# Side-chain requirements of a minibinder against sulfide:quinone reductase

The starting design is a 94-residue minibinder that lays its β-sheet against a bacterial sulfide:quinone reductase. Structures and binding changes alike are predictions; nothing here is measured.

Target sequence: MRDKAEVIYITNESSLGDFGMDGMNFGSKDGVVPSQMFTESLFQERGVKAILAAHVERVDPGVVHYELLDGTKGEQSFDFAMLLPPFRGVDLKAFDAEGTDITDEVFAPSGFMKVDADYSPKPYEQWEASDWPKTYQSVKYDNVWAAGIAFAPPHQMSRPQQSPNGTMIAPAPPRTGMPSGVIGRAVAKTIAERIKHGGAGKVHTASMAEMGAACIASAGTGWRDGKAAAMTVFPIIPDKQKYGQSGRDTKETYGEIGLSAHWMKVMLHHLFIYKAKARPFWYLIPE

Starting design: DYKVFILIDSEDEDDLEEMEELAEELKEIFEDLKESGEATIETVADKMASFLQDNGYDAQSAPGFRFTMLYAEKGDIMVLIMVGKKSIVSLLFD

Structure prediction before any mutation:
């Protein structure tokens, strides 16, 4: 069956292995390669065709319509499509105590909530890690928070590009559960302080410029024969003042490839089940 | 610096005592290597894998760059261990 299928990957990323952050190094005990080379080799090995730097404009029955970065329009027929559009916020409305619609004061046009971030428009060259939030409190009400992925980013994490037709081709940064958990913990601690101290207390912070993320992709089904790439990024928000042109720590921004990454994915899956069921017999052994 | 994360699971509740003892012995292996200054990802993984094999487990390691994973099983008991640099283990499990 696989030999009779044509598999086509359409992405707004400019290269394979970009991951919305201009790629990273992938490696094992046998060597290091750029994530672009690894992903290109994997696609060639698996017979996957790629259409890069493409904005999907519309999906009709059996046909995807797209625009390339050079302005060229294209169509791709399909029998099956997996559509993974970027996130946007829920269309919530906000009203003040008098019933006035204040949705545009509380939420960005994307539907994400405005928080303690610098939303002033500025070019890519002026983006700073300090533009991003620390408390995740609403711009309007300091007793309303947007944890996880619910807050409106002040800007992208990588340079946006635009076609001659004005179409934005801007890959989304990776989104994982780990920053959501760290943010949620900080927000929960702030709320607990307010309850403990009668509406006052310490405001806890979490900066995505000081935290990492992990993303694991795997192929294979067994405990002993699967393959994966286990990617880490640090910091999530690039900080060019601290880490130079890449904005990232190159020792901590890295992809582990192979069976070890696959078993790490399996361990994380079991750990989520363990914590949900409160089972014993896992241990973190410090230094 | 290095950290170790150990997961031990079984569907058989009669295994609880063996699982608890196993966890304590694996912890001791890591702590002993740290105290002697011999702890590396390789030495910890090798010693834990040898210990598991000596105790009848079918154990296998999968080395990586910043971490090594061990998988072992015996009867209904499954053991999964990550030995890695502090940064990656803390990121995943803190």
């Amino acid at each position: 069956m696989r030999d009779k299928a044509e598999v086509i990957y359409i992405t707004n990323e400019s290269s394979l292995g970009d991951f919305g952050m201009d790629g990273m190094n992938f490696g094992s005990k046998d060597g290091v390669v750029p994530s672009q080379m690894f992903t290109e080799s994997l696609f060639q090995e698996r017979g996957v065709k790629a259409i890069l730097a493409a904005h999907v404009e519309r999906v009709d029955p059996g046909v995807v319509h797209y625009e390339l970065l050079d302005g060229t329009k294209g169509e791709q027929s399909f029998d099956f499509a997996m559509l993974l559009p970027p996130f946007r916020g829920v269309d919530l409305k906000a009203f003040d105590a008098e019933g006035t619609d204040i949705t545009d004061e509380v939420f960005a046009p994307s539907g994400f909530m405005k928080v303690d971030a610098d939303y002033s428009p500025k070019p890519y060259e002026q983006w700073e890690a300090s533009d991003w939030p620390k408390t995740y409190q609403s711009v309007k009400y300091d007793n309303v928070w947007a944890a996880g992925i619910a807050f409106a980013p002040p800007h992208q994490m990588s340079r946006p590009q635009q076609s001659p037709n004005g179409t934005m081709i801007a890959p989304a940064p990776p989104r994982t559960g780990m920053p959501s958990g760290v943010i949620g913990r900080a927000v929960a601690k702030t709320i607990a302080e307010r309850i403990k101290h009668g509406g006052a207390g310490k405001v806890h912070t979490a900066s995505m410029a000081e935290m990492g993320a992990a993303c694991i992709a795997s192929a294979g089904t067994g405990w002993r024969d699967g393959k994966a790439a286990a990617m880490t990024v640090f910091p999530i928000i690039p900080d060019k003042q601290k880490y130079g042109q890449s904005g990232r720590d190159t020792k901590e921004t890295y992809g582990e490839i192979g069976l070890s990454a696959h078993w790490m994915k399996v361990m994380l899956h079991h750990l989520f089940i363990y914590k949900a069921k409160a089972r014993p017999f896992w241990y973190l052994i410090p230094e | 610096d290095y950290k170790v994360f150990i997961l031990i699971d079984s569907e058989d509740e009669d295994d609880l005592e063996e699982m608890e003892e196993l966890a304590e012995e694996l912890k001791e292996i890591f702590e002993d290597l740290k105290e002697s200054g011999e702890a590396t990802i390789e030495t910890v993984a090798d010693k834990m894998a040898s210990f598991l094999q000596d105790n009848g487990y079918d154990a296998q390691s999968a080395p990586g760059f910043r971490f090594t994973m061990l998988y072992a099983e015996k009867g209904d008991i499954m053991v999964l261990i990550m030995v890695g640099k502090k940064s990656i283990v803390s990121l995943l499990f803190d």

The binder's first strand pairs with the target's C-terminal strand, while its sheet covers the target helix bearing Trp263, Met264, Met267 and His270. A binder loop carrying Arg66 reaches target Tyr254 and Glu256, and the binder's last helix lies near target Thr232. Each variant is made from, and compared with, the current lead, initially this design.

## 1. Tyr71Arg and Ser87Gln

Tyr71Arg with Ser87Gln is expected to hurt binding. In the lead, Tyr71, on the third strand, rests against target Trp223 and Trp263, and Ser87, in the last helix, hydrogen-bonds to target Glu252. The variant cannot be placed reliably, so lost aromatic packing is only a possible cause.

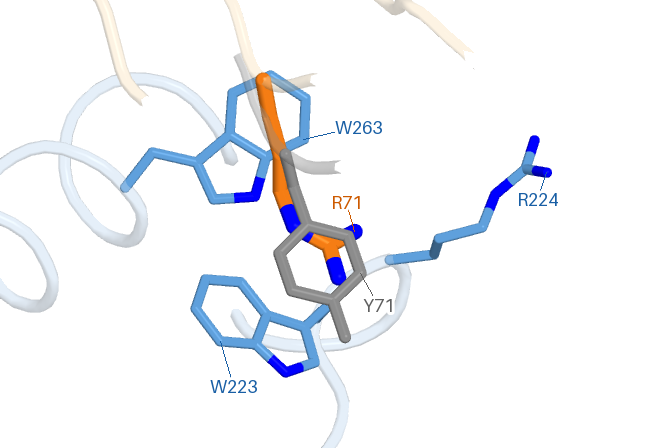
Tyr71Arg near target Trp223, Arg224 and Trp263, with the old side chain gray, the new one orange and target residues blue. These views use one predicted model apiece and draw its polar contacts as dashes; the text goes by what most predictions agree on, which may be fewer bonds.

## 2. Glu11Ala, Glu73Pro and Leu91Phe

Computed binding goes down with Glu11Ala, Glu73Pro and Leu91Phe. Ala11 gives up a marginal loop contact, while Phe91 adds target Ala213 to its neighbours. Pro73 removes a salt bridge to target Arg224 and may distort the third strand, since proline lacks a backbone NH. Binder Arg66 also loses hydrogen bonds to target Thr232, Tyr254 and Glu256.

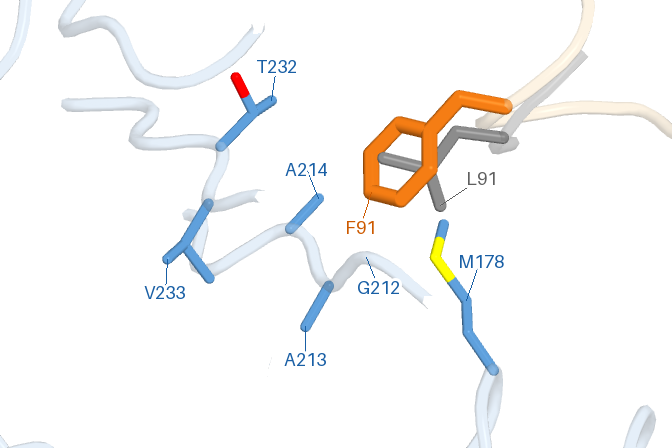
Leu91Phe beside target Gly212, Ala213 and Thr232.

## 3. Tyr2Arg, Leu7His and Leu80Ile

Tyr2Arg, Leu7His and Leu80Ile leave computed binding about level, and the lead stays. Position 2 has little target contact either way. On the first strand, His7 trades target His270 for Leu271; on the fourth, Ile80 keeps target Met267 but loses Val266. A new salt bridge from binder Glu11 to target Arg279 may offset small losses.

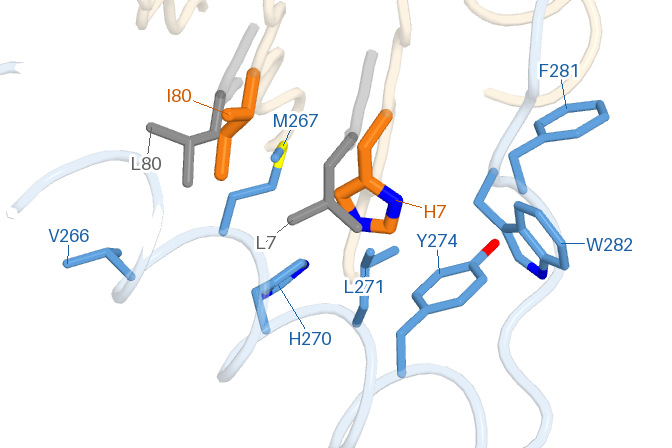
Leu7His and Leu80Ile near target Val266, Met267, Leu271 and Tyr274.

## 4. Glu11Gln and Phe67His

With Glu11Gln and Phe67His, the design is less likely to bind, by the model, and has no dependable pose. Glu11 only grazes target Arg279 in the lead, whereas the loop residue Phe67 nestles against target Glu256, Ser260 and Met264. A smaller, more polar ring may fill that site poorly.

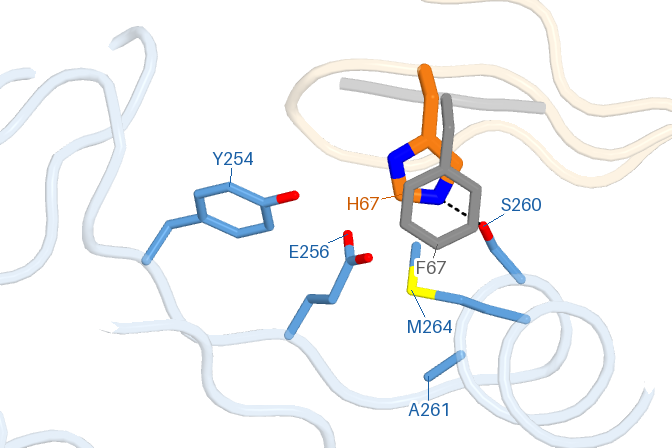
Phe67His among target Glu256, Ser260 and Met264.

## 5. Val4Thr, Phe65Gln and Leu80Phe

The combination of Val4Thr, Phe65Gln and Leu80Phe is predicted to boost binding and becomes the current lead. Phe80 keeps target Val266 and Met267 and extends to His270, plausibly covering the helix more fully. Gln65 exchanges packing on target Tyr254 for contact with Gly27 and a hydrogen bond to the Ser28 backbone. Thr4 loses valine's backbone pairing with target Ile285. No change can be credited alone.

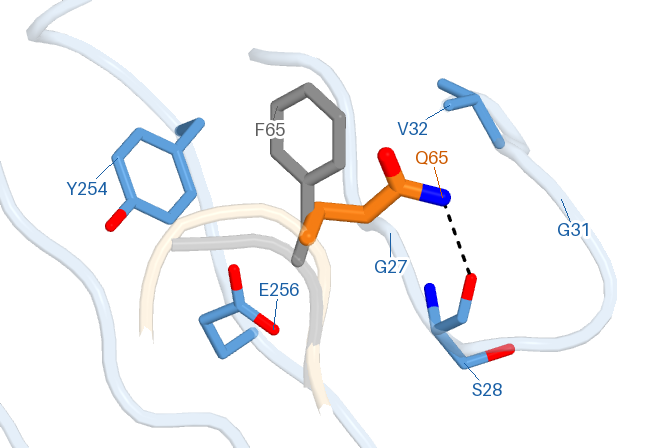
Phe65Gln near target Gly27, Ser28, Tyr254 and Glu256.

## 6. Ile8Val, Ala62Thr and Tyr71Leu

Ile8Val, Ala62Thr and Tyr71Leu are expected to hurt greatly. Position 8 remains peripheral. Thr62, on the second strand, meets the same target Leu259, Ser260 and Trp263 as alanine, but its branch may crowd them. Leu71 retains target Trp263 and loses Arg224. As in variant 1, the binder may miss tyrosine's broad ring.

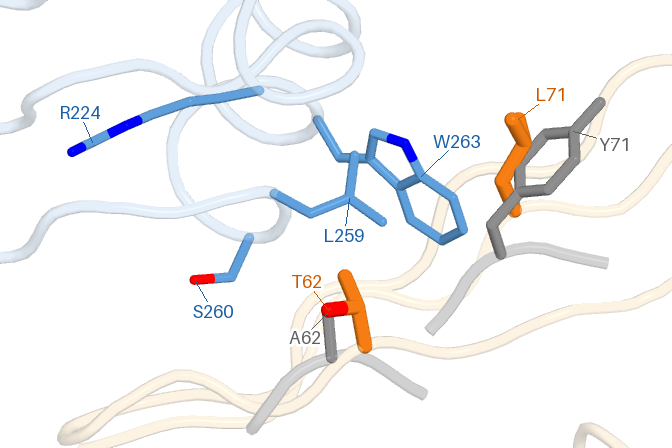
Ala62Thr and Tyr71Leu around target Arg224, Leu259, Ser260 and Trp263.

## 7. Asp1Glu, Leu7Ile and Gln65Asp

Asp1Glu, Leu7Ile and Gln65Asp are predicted to diminish binding. Position 1 makes no lasting contact, and Ile7 loses target His270. Asp65 abandons target Gly27 and Ser28 for a hydrogen bond to Tyr254, bringing its negative charge close to target Glu256. Repulsion there is a plausible cost.

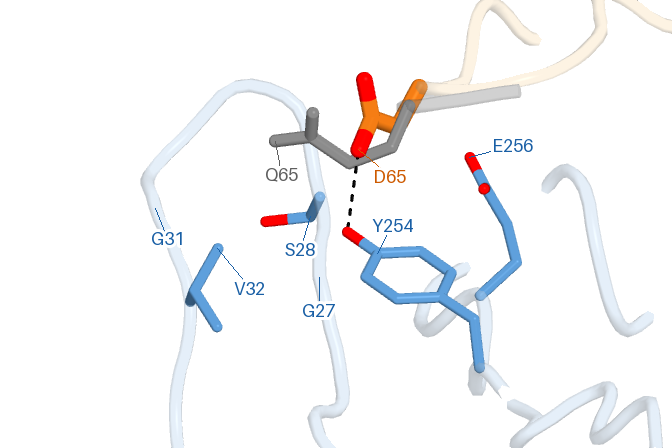
Gln65Asp near target Ser28, Tyr254 and Glu256.

## 8. Phe30Tyr, Pro63Tyr and Leu92Val

Computed binding goes down sharply with Phe30Tyr, Pro63Tyr and Leu92Val, and no trustworthy pose emerges. Phe30, in the first helix, and Pro63, in the second strand, only skim the target in the lead, while Leu92 contacts target Met264. Valine may be too short, or losing proline may loosen the neighbouring loop; the contacts cannot decide.

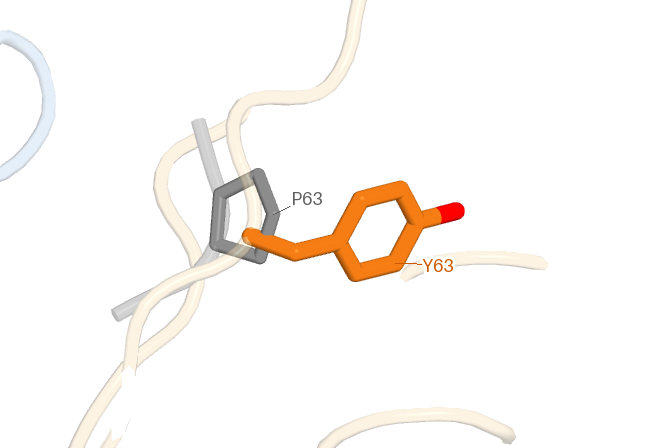
Pro63Tyr laid onto the lead's pose, with no target residue near enough to draw.

## 9. Asp9Leu and Ile88Thr

Asp9Leu with Ile88Thr is expected to help, and this variant becomes the current lead. Leu9, on the first strand, replaces a hydrogen bond to target His270 with packing against His270, Tyr274 and Phe281, rings that should suit a nonpolar neighbour. In the last helix, Thr88 hydrogen-bonds to target Glu252, where isoleucine had no stable contact. Either or both may contribute.

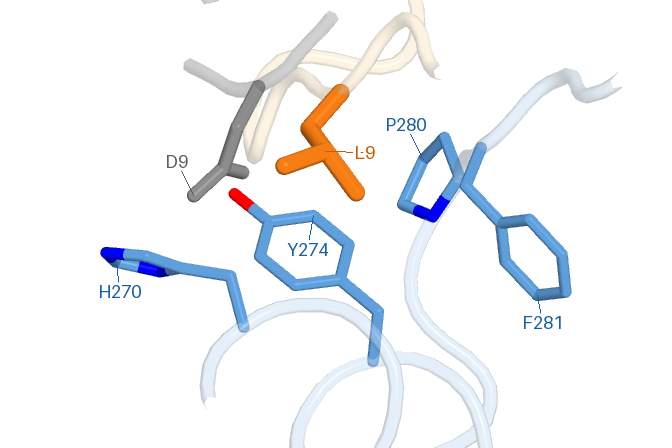
Asp9Leu beside target His270, Tyr274 and Phe281.

## 10. Tyr2Arg and Lys3His

Tyr2Arg and Lys3His make the design far less likely to bind, by the model, and its placement is uncertain. In the lead, Lys3 lies against target Ile285 and forms a salt bridge with Glu287, which the shorter, mostly neutral histidine would struggle to maintain. Tyr2Arg was tolerated in variant 3, so suspicion falls mainly on Lys3His.

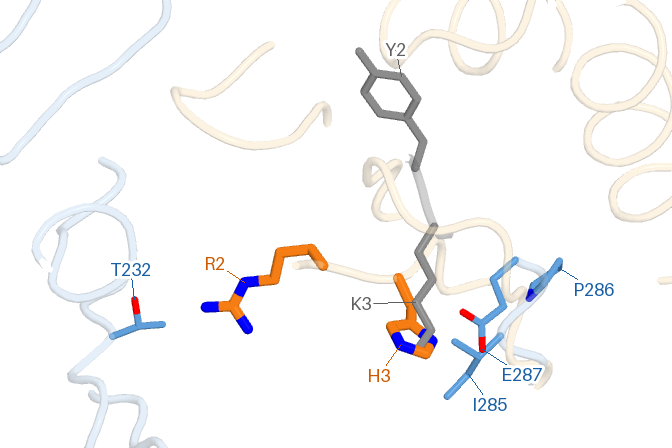
Lys3His and Tyr2Arg laid onto the lead's pose, near target Ile285, Pro286 and Glu287.

## 11. Leu9Ile, Arg66Ile and Lys86Glu

Leu9Ile, Arg66Ile and Lys86Glu are predicted to diminish binding severely. Arg66 forms salt bridges with target Glu252 and Glu256 and hydrogen bonds to Thr232 and the Tyr254 backbone. Isoleucine fits nearby but supplies none of these. Glu86, in the last helix, loses lysine's salt bridge to target Glu287, and Ile9 loses target Phe281. Removing positive charge opposite acidic residues probably matters.

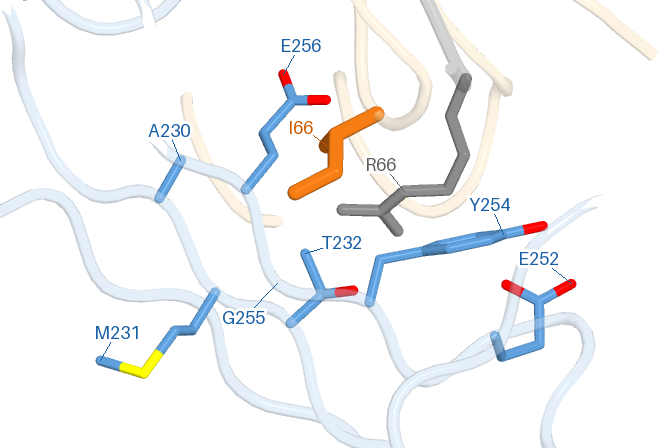
Arg66Ile among target Thr232, Glu252, Tyr254 and Glu256.

## 12. Lys86Tyr and Leu91Thr

Lys86Tyr with Leu91Thr is expected to hurt substantially. Tyr86 loses the salt bridge to target Glu287, as does the unchanged binder Lys3. Thr91 keeps target Phe234 but no longer reaches Gly212 or Thr232. Both weaker charge pairing and thinner packing could be responsible.

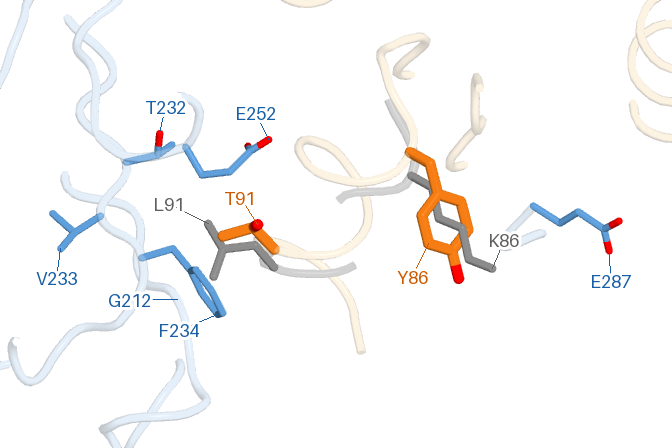
Leu91Thr and Lys86Tyr near target Gly212, Thr232, Phe234 and Glu287.

## 13. Ile8Leu and Gln65Phe

Ile8Leu and Gln65Phe are predicted to make little difference, so the lead stays. Leu8 preserves backbone pairing with target Trp282 and adds packing against it. Phe65 loses target Gly27 and Ser28 but keeps Tyr254 and the backbone bond to Glu256. Unless these effects cancel, glutamine was probably not the main source of the gain in variant 5.

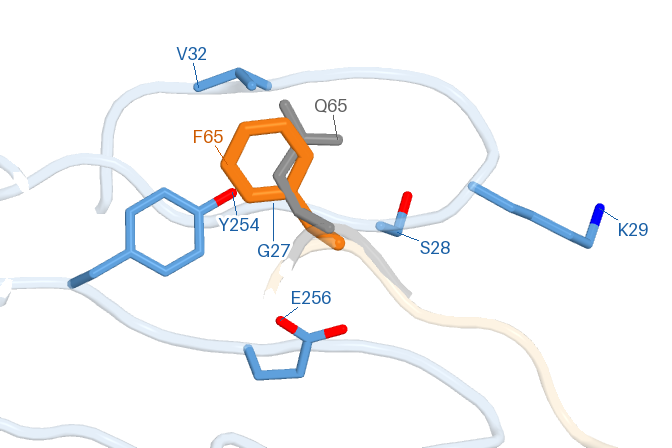
Gln65Phe near target Gly27, Ser28, Tyr254 and Glu256.

## 14. Arg66His and Lys86Arg

With Arg66His and Lys86Arg, computed binding goes down steeply. His66 retains packing on target Tyr254 and the backbone bond to Glu256, but loses arginine's salt bridges and side-chain hydrogen bonds. Histidine probably lacks the necessary reach and charge. Arg86 also exchanges a salt bridge for a hydrogen bond to the target Glu287 backbone, so the causes remain mixed.

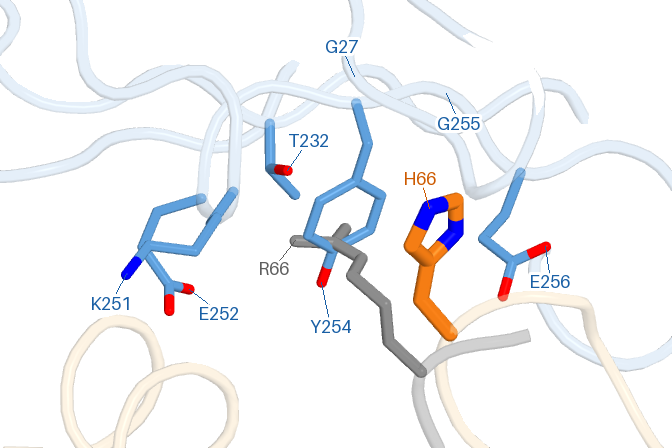
Arg66His among target Thr232, Glu252, Tyr254 and Glu256.

## 15. Glu20Arg and Arg66Glu

The design carrying Glu20Arg and Arg66Glu is much less likely to bind, by the model, and its pose is unresolved. In the lead, Glu20, in the first helix, leans on target Trp282. Glu66 would face target Glu252 and Glu256 with a like charge, making it the likelier cause and agreeing with variants 11 and 14.

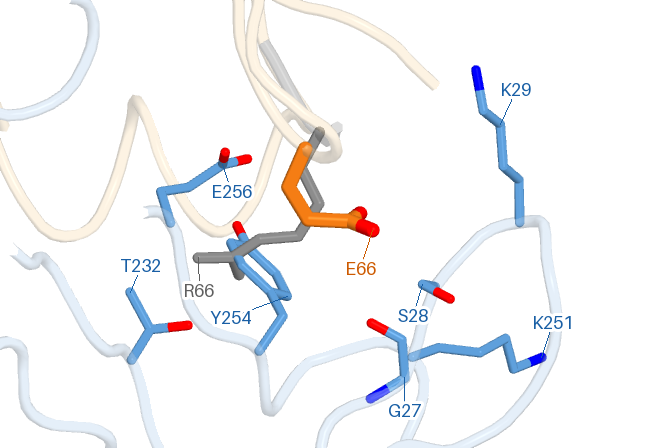
Arg66Glu near target Thr232, Tyr254 and Glu256.

## 16. Phe5Arg and Leu9Phe

Phe5Arg and Leu9Phe are predicted to diminish binding. Phe5 sits against target Met267, Tyr283 and Ile285, a largely nonpolar surface with which arginine makes little contact. Phe9 keeps target His270 but loses Tyr274 and Phe281. Backbone bonds from the first strand to target Leu284 and Pro286 also disappear, suggesting that these side chains help seat the strand.

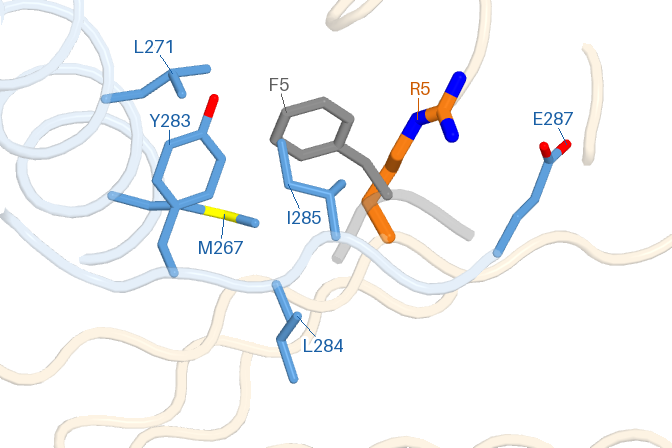
Phe5Arg near target Met267, Tyr283, Ile285 and Glu287.

## 17. Ser87Gln and Leu92Phe

Computed binding goes up with Ser87Gln and Leu92Phe, which become part of the current lead. Phe92 keeps target Thr232 and exchanges Met264 for Ala214 and Ala230, whose small side chains plausibly leave room for a ring; binder Phe93 now covers Met264. Gln87 rests against target Glu252 instead of hydrogen-bonding to it. Its presence here points to Tyr71Arg as the likelier problem in variant 1. Binder Lys3 loses its salt bridge to target Glu287, so that pairing appears dispensable in this setting.

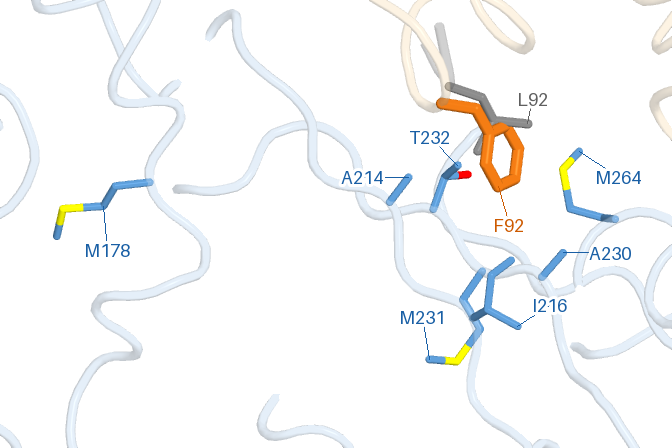
Leu92Phe beside target Ala214, Ala230, Thr232 and Met264.

## The resulting design

Variant 17 is the best design overall, carrying Val4Thr, Asp9Leu, Phe65Gln, Leu80Phe, Ser87Gln, Ile88Thr and Leu92Phe. It is far more likely to bind than the starting design, by the model, and its interface is predicted with confidence.

Final design: DYKTFILILSEDEDDLEEMEELAEELKEIFEDLKESGEATIETVADKMASFLQDNGYDAQSAPGQRFTMLYAEKGDIMVFIMVGKKQTVSLFFD

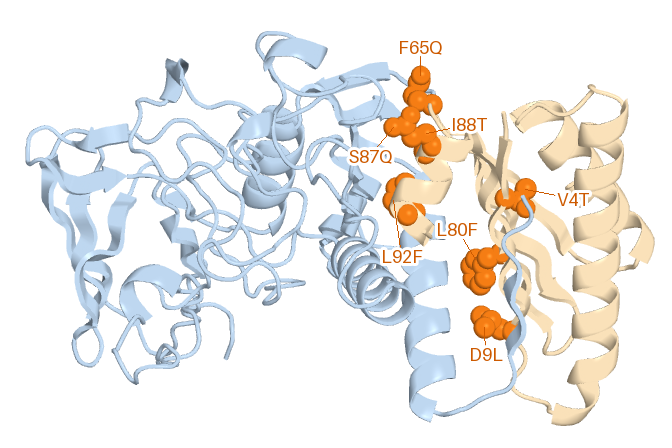
The final complex, with the target pale blue, the binder pale orange and side chains differing from the start as orange spheres.

## What the target asks of a binder

Because the changes come in groups, preferences at single positions are inferences. The predictions favor broad nonpolar cover of the target helix from Trp263 to Tyr274, supplied by binder Phe5, Leu7, Leu9, Phe67, Met69, Tyr71, Phe80 and Phe93, with a small alanine at 62. Alongside it, the binder's first strand pairs with the target backbone at Trp282 and Leu284. In the binder's last helix, leucine at 91 and phenylalanine at 92 suit the surface around target Thr232.

At target Glu252 and Glu256, the predictions favor the long, positive Arg66, supported by Thr88 as a hydrogen-bond donor. Every variant replacing Arg66 fares much worse, as does every variant replacing binder Lys3 or Lys86, although neither lysine forms a salt bridge in the final design. Binder position 65 accepts glutamine or phenylalanine.

The predictions argue against acidic side chains at binder positions 65 and 66, losing the aromatic residues at 5, 67 and 71, shortening 91 or 92, and placing proline at 73 within the sheet.